User: My target is a metallo-beta-lactamase domain-containing protein from the Terrabacteria group, possibly just one domain of it: MKLTENIYLVGGGPFGLSHEFDSSIYLVDCGNDFVLIDTGAGIDTYKIIDNVKKDGLNPEKISYIFLTHSHADHSSGAAELQKKLGAEVCISEIEADLLSSDDEKKLQLDVAKRSGLYSPDYTFKPCKASKLLKHNALIKVGKFTFRSIVVPGHSKGSICYYAELPEGKTLFTGDVVFFDGAIGLLNCEGSSLSDYREYINRIEDLNIEILLPGHFVFSLSNSDRHIKKAINSLRLLGIPKNFI

My starting nanobody is: QVQLVESGGGSVQAGGSLRLSCAASGNTSSIEVMGWFRQGPGKEREGVASIDLESGGKYYTDSVKGRFTISQDNAKNTIYLQMNSLKPEDTAMYFCAGLVQRPLGVFSVYYEYYWGRGTQVTVSS

This is the structural model for those sequences.
Amino acid sequence: MKLTENIYLVGGGPFGLSHEFDSSIYLVDCGNDFVLIDTGAGIDTYKIIDNVKKDGLNPEKISYIFLTHSHADHSSGAAELQKKLGAEVCISEIEADLLSSDDEKKLQLDVAKRSGLYSPDYTFKPCKASKLLKHNALIKVGKFTFRSIVVPGHSKGSICYYAELPEGKTLFTGDVVFFDGAIGLLNCEGSSLSDYREYINRIEDLNIEILLPGHFVFSLSNSDRHIKKAINSLRLLGIPKNFI
Amino acid sequence: QVQLVESGGGSVQAGGSLRLSCAASGNTSSIEVMGWFRQGPGKEREGVASIDLESGGKYYTDSVKGRFTISQDNAKNTIYLQMNSLKPEDTAMYFCAGLVQRPLGVFSVYYEYYWGRGTQVTVSS
């Protein structure tokens, strides 16, 4: 589904675009090359490729896969897509060990299955990343440059990907910040409200036009208001709006 | 439960100083952030300053930056607000507050405020 001149939504379970366990999956048309943002849960991953084709795009042009973090609903499709497309898989250096792990306890997938978030027979598909990103790394893809902004809070190595596109300043936030300033705090290891308060200012002064989160509604104009609302809710004893 | 008790309020002339204290008792290890709200005559309650008890990160509302300092003494489970260069517009009831994160489900959370009874600060011209 085309969202803007250069941005497509090519997966997402709640949108009915791909498997029900998938987070939102974006594609950026960078000219000769494409970027895919996240990969879903690794179930029926061919649907992501089919959506790219249905939008009139050549999937073989996907040269980079940018992972926002290692949680299964975002990253478990990465290994299959890396193999099929020859794309370079990028993630924070902080989350690389989780991405490559098959230990369900380390991934907290055992708890997620017991809670009913995933079916009991679901398995995470490990991936070895091609590039490990530091905070403020710059990645040029075709005609655009992406900046990796590490914002701990949802996970230790969560990345917001920033780009200055012709349609406006764009932020792919994964599960860091959502529409209306909601945050992605979990009651699990690696998620921390203290980290949110310490690091959320890393996205404060971007003046973004376009917000593309890993879940729920996206926003295509005047989107800096969502970032400001999240930041303000984390200051002066504010109660942050949480995504679940 | 968490209990918060303020002290150090009073009357002072403009340009003067006061130091507020807030002592926390009960299940204090569950408190993520502490700080101060104030409510002036005919005004809504507003945040003044906060401190993250783990990281030490501090925030101030714009009207008090450079004049007020929040600090903590973890050995006494106490936070302080040093208020310098006081102005008549700082006149308010000052409330200590604590923010506690609680589990709601397996991965979900909610937040709970704990409030002190307040201490009056009056700044005369």

How does it sit?

Expert: Every structure and binding effect here is computed, not measured. Numbering runs sequentially along each chain, without an antibody scheme.

In CDR3, the binder's F107 nestles among target V111, A112, L117 and C188, its backbone hydrogen-bonded to N187's, while binder V109, Y111 and Y113 cover target L185, L193, L237, I239 and P240. In CDR2, D52 hydrogen-bonds to target S194 and forms a salt bridge with R197, and binder Y59 lies against target R235. Binder V33, F37 and S50 gather around target L237.

User: Would L99P+F107L tighten or loosen the grip on the target?

Expert: Loosen it, by prediction. In CDR3, L99 only skims the target, whereas proline rests against I239. Leucine at 107 keeps the backbone bond to target N187 but trades C188 for S115. Binder S50 also loses its hydrogen bond to the target's L236 backbone. Either substitution could be responsible, and the starting design remains the incumbent, the best so far.

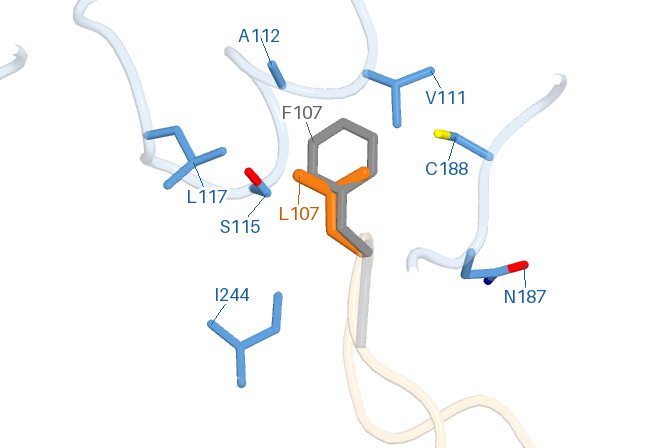
F107L near target V111, L117 and N187, with the old side chain gray, the new one orange and target residues blue. Dashes in these pictures mark polar contacts in a single prediction; a bond that most other predictions lack is treated as absent in the text.

User: What's the likely effect of Q101V?

Expert: Likely a large gain in binding. This CDR3 glutamine merely grazes target L185 and L193, while valine settles against L193, which binder Y111 releases. A compact nonpolar side chain plausibly suits these leucines better than an amide. Binder P103 and V106 also engage target N187, and S50 gains a hydrogen bond to R197. This mutant becomes the incumbent.

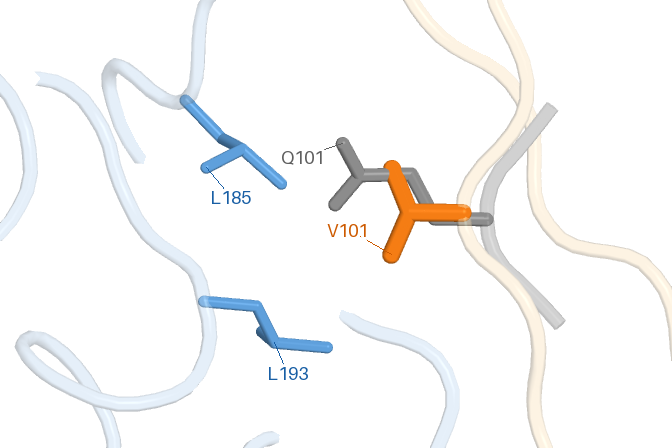
Q101V beside target L185 and L193.

User: I'm worried F107S+V109G might wreck binding. Should I be?

Expert: Yes, binding is predicted to worsen sharply. In the incumbent, F107 fills its hydrophobic patch and V109 lies against target L185 and N187, with a backbone bond to N242. The mutant has no reliable modelled placement, so its contacts are unknown. Stripping so much nonpolar surface from CDR3 probably removes an anchor, though the substitutions can't be judged separately. Both are dropped.

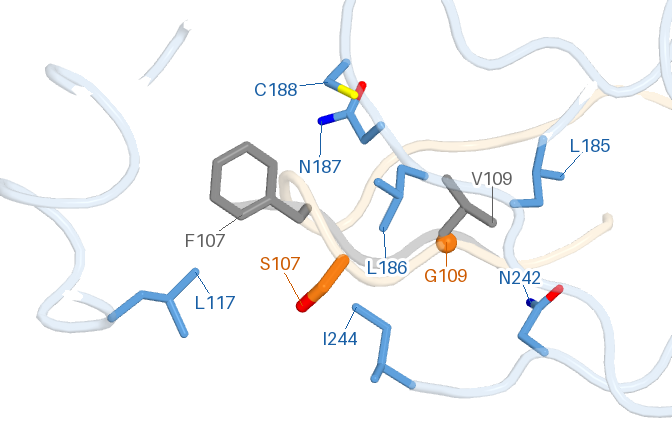
F107S+V109G laid onto the incumbent's pose, near target L117, L185 and N187.

User: Is E54K+Y59F an upgrade?

Expert: Yes, a predicted upgrade. Both sit in CDR2. Position 54 only brushes target S194 with either charge. Phenylalanine at 59 gives up tyrosine's hydrogen bond to the target's R197 backbone, but lies against R197 as well as R235 and L236. The ring may matter more than the hydroxyl, though the charge reversal could also contribute. Both join Q101V in the incumbent.

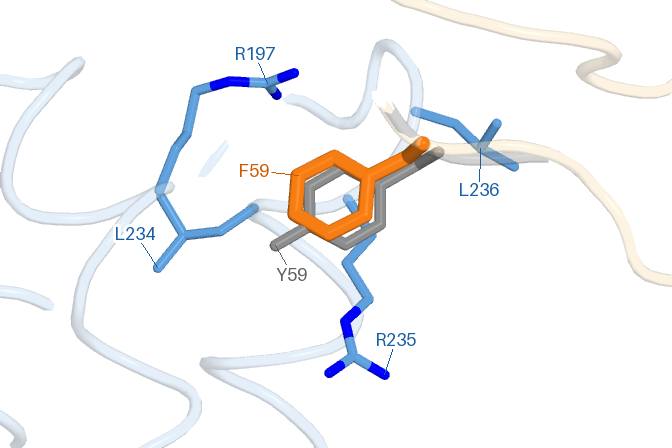
Y59F with target R197, R235 and L236.

User: Estimate whether F107L alone improves, impairs or maintains binding.

Expert: Likely maintains. Leucine keeps target V111, L117 and the N187 backbone bond, exchanging A112 and C188 for S115, while binder V106 picks up target V111 and R114. Aromaticity seems dispensable here. That casts suspicion on L99P in the earlier pair, although the background differs. The incumbent keeps F107.

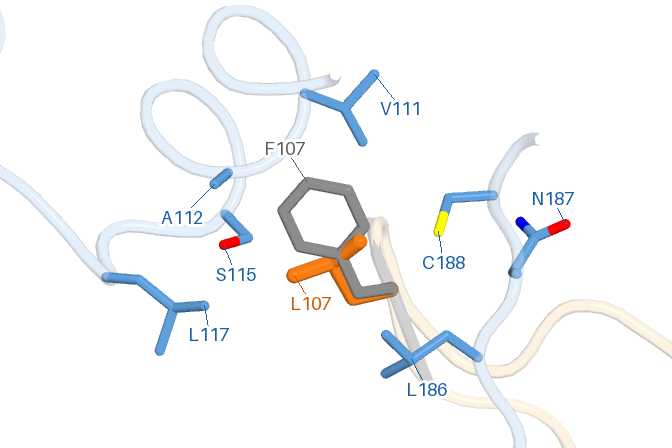
F107L among target V111, A112, S115, L117 and C188.

User: Would G35M+D52W tighten or loosen the grip?

Expert: Loosen it greatly, the predictions say. G35 in CDR1 sits at the fringe of target L237, and D52 makes the polar links to S194 and R197. No dependable pose emerges for the mutant. Both substitutions add bulk and one removes a salt bridge partner, so crowding, lost charge pairing or both may be at work. Neither is kept.

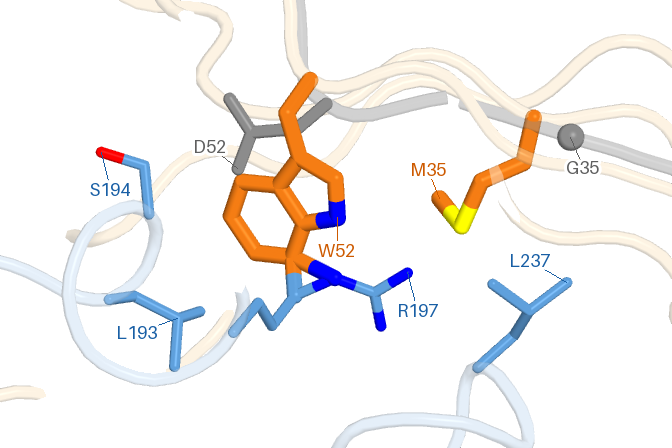
G35M+D52W near target S194, R197 and L237.

User: What's the likely effect of F107E?

Expert: Likely a loss in binding. Glutamate retains target L117 and the N187 backbone bond and reaches I244, but leaves V111, A112 and C188. Binder V106 loses its hydrogen bond to target N187, and V109 and Y111 lose theirs to N242. Since leucine is tolerated, this patch appears to prefer a hydrophobic side chain to a charge. The incumbent stands.

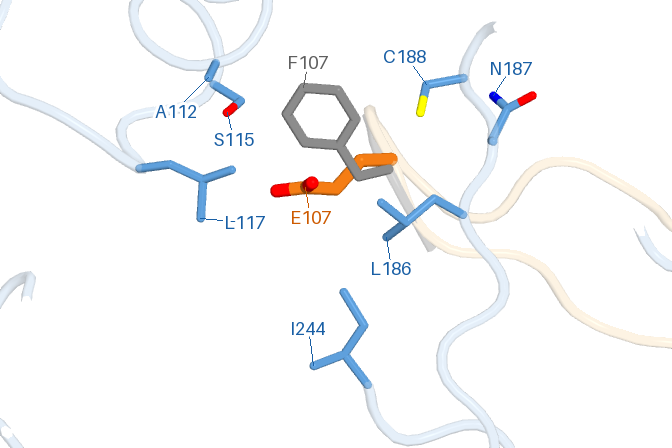
F107E with target L117, N187 and I244.

User: Should I worry that G35Y might wreck binding?

Expert: Yes, binding is predicted to weaken. Glycine is in slight contact with target L237, and tyrosine only glances off R197, R235 and G238. Binder Y113 gains contact with G238, but V33 and F37 lose L237, and S50 loses its bond to the L236 backbone. The ring seems to disrupt its neighbours' hold on this target loop, so G35 stays.

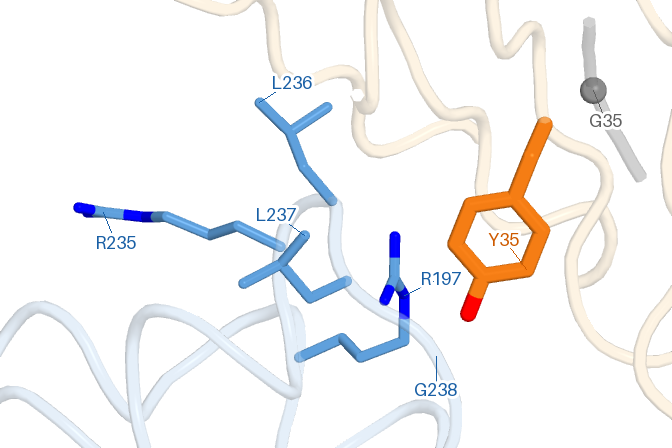
G35Y beside target R197 and the stretch from R235 to G238.

User: Is V33T+F59L+S108V an upgrade?

Expert: No, a large predicted downgrade. Threonine at 33 in CDR1 keeps target R197 and L237 and adds a hydrogen bond to R197. Position 108 in CDR3 touches I244 either way. Leucine at 59 holds R235 but loses R197 and L236. Meanwhile, binder D52 loses its salt bridge, and S50 its bonds to R197 and the L236 backbone. Disturbing the network around R197 may explain the drop, but no single substitution can be blamed. None is kept.

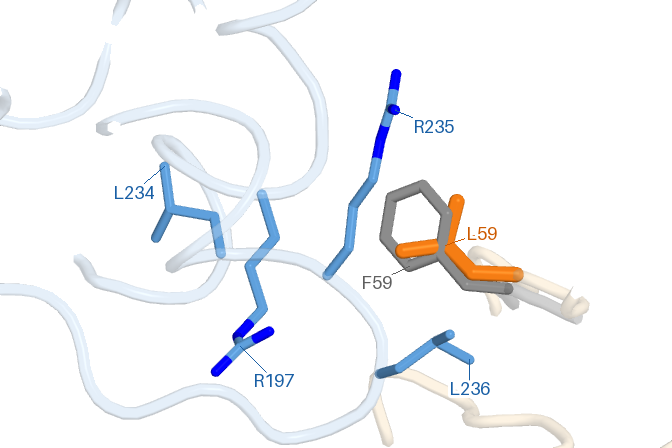
F59L near target R197, R235 and L236.

User: Does S55T+Y111L+Y113L improve, impair or maintain binding?

Expert: Likely improves. The faint contact of CDR2 position 55 moves from target E198 to S194. In CDR3, leucine at 111 keeps P240 and N242 but sheds L185, I239 and the hydrogen bond to N242. Leucine at 113 keeps I239 and releases L237. Binder V33 shifts from L237 to L236, and framework F37 gains L236 and G238. Smaller side chains may let this target loop reseat, but the credit belongs to the set. All enter the incumbent.

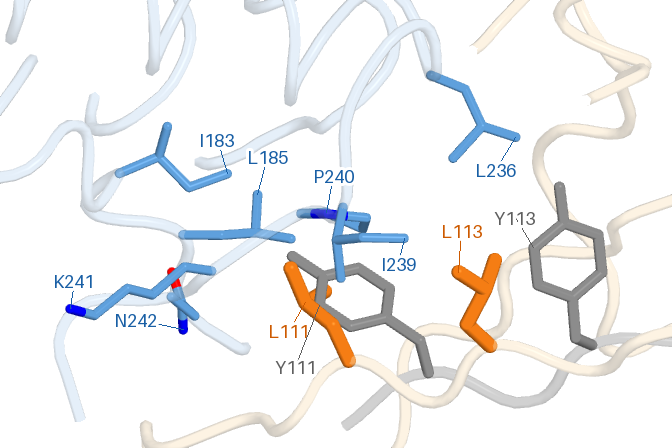
Y111L+Y113L with target L185, I239, P240 and N242.

User: Would D52L tighten or loosen the grip?

Expert: It is expected to loosen it. Leucine leans against target R197 and E198, but cannot reproduce aspartate's salt bridge to R197 or hydrogen bond to S194. The pose shifts, with binder E32 bonding to S194 and V33 and F37 leaving L236. Nonpolar contact appears a poor trade at this charged spot, so D52 stays.

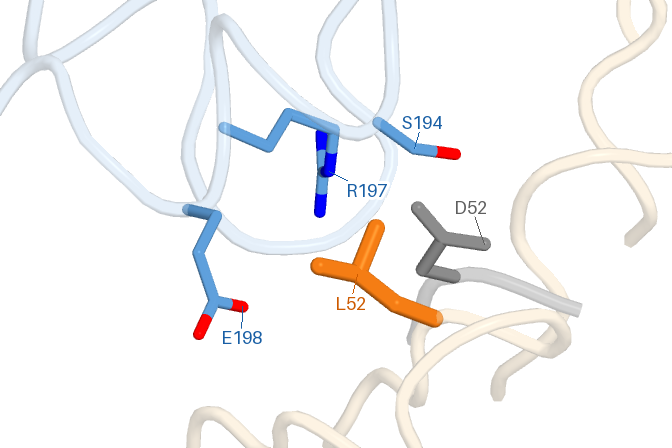
D52L beside target S194, R197 and E198.

User: And the likely effect of D52A?

Expert: Likely a loss in binding. Alanine scarcely reaches target S194 and R197, and binder V33 and F37 again leave L236, despite added CDR3 contacts with N187 and I244. Small and larger nonpolar replacements both fall short, suggesting that aspartate's polar links are what count. The incumbent is unchanged.

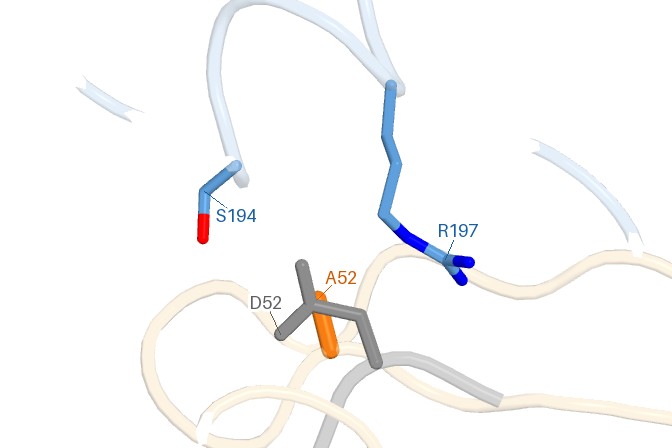
D52A with target S194 and R197.

User: I'm worried M34D+F59S might wreck binding. Should I be?

Expert: Yes, the prediction is weaker binding. CDR1 position 34 is marginal to the interface, near target L236 before and L237 after. Serine at 59 touches L236 but abandons R197 and R235. Losing the ring could hurt, as could a charge at 34, which usually faces a nanobody's core. Their effects can't be separated, and both are discarded.

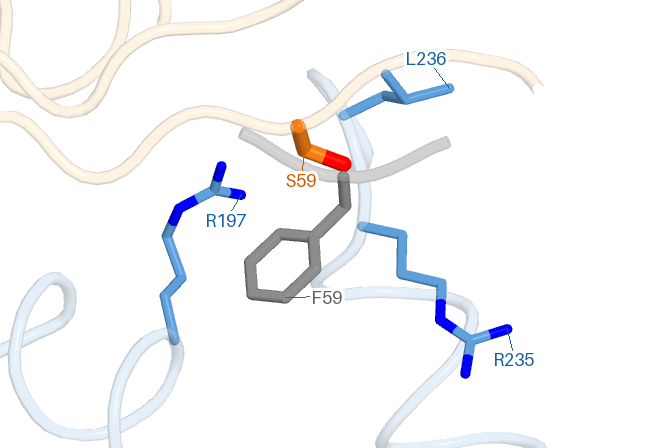
F59S near target R197, R235 and L236.

User: Is reverting with T55S an upgrade?

Expert: No, a predicted downgrade. Either residue hardly reaches target S194, so direct contacts don't explain it. Elsewhere, binder V33 loses target L236, F37 loses G238, and G47 loses its backbone bond to L237. Threonine's methyl may help shape CDR2, and it does seem to matter in this background. T55 stays.

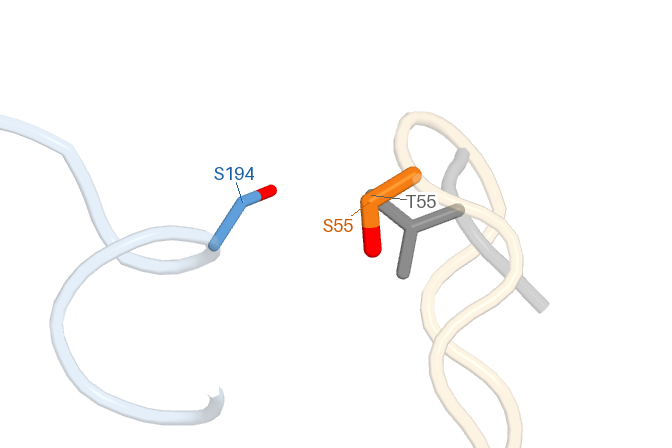
T55S beside target S194.

User: Estimate whether I51V+S108F improves, impairs or maintains binding.

Expert: Likely maintains. CDR2 position 51 stays at the edge of target R197. S108 only skirts N187 and I244, whereas phenylalanine spreads across L117, L186, F243 and I244. However, binder G47 loses its bond to L237, and F107 swaps target Q108 for L186. The changes may offset each other, so the incumbent remains.

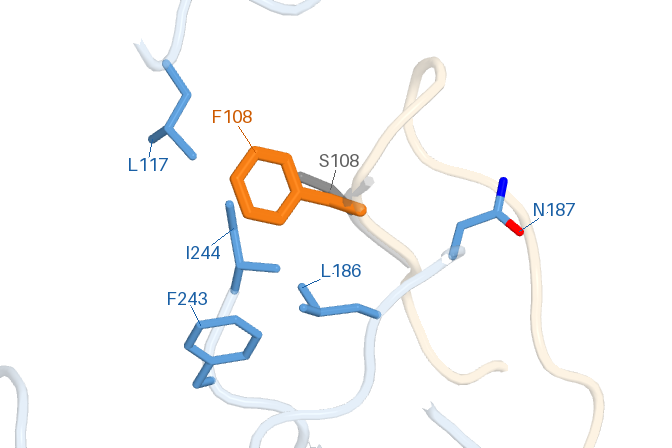
S108F among target L117, L186, F243 and I244.

User: Which design comes out best overall?

Expert: The one carrying E54K+S55T+Y59F+Q101V+Y111L+Y113L, predicted to bind far better than the start, with a confidently modelled interface: QVQLVESGGGSVQAGGSLRLSCAASGNTSSIEVMGWFRQGPGKEREGVASIDLKTGGKFYTDSVKGRFTISQDNAKNTIYLQMNSLKPEDTAMYFCAGLVVRPLGVFSVYLELYWGRGTQVTVSS

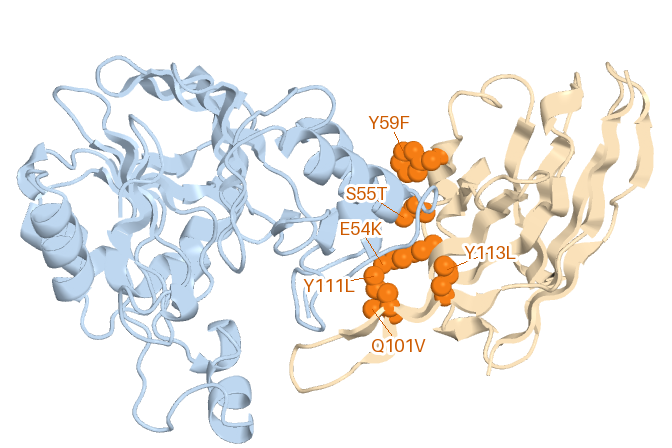
The final complex, with the target pale blue, the binder pale orange and side chains that differ from the start as orange spheres.

User: So what does this target want from a binder?

Expert: The predictions favor a hydrophobic CDR3: valine at 101 by target L185 and L193, and phenylalanine or leucine at 107 against V111 and L117. Binder V109 along L185 to N187, and leucines at 111 and 113 by I239 and P240, also feature, though none is tested alone.

In CDR2, they favor aspartate at 52 for target S194 and R197, threonine over serine at 55, and probably an aromatic ring at 59 against R197 and R235. Glycine at 35 appears to leave binder V33, F37 and G47 room to hold the target's L236 to G238 loop.

They argue against bulk at 35, nonpolar residues at 52, a negative charge at 107, and shrinking 107 and 109 together.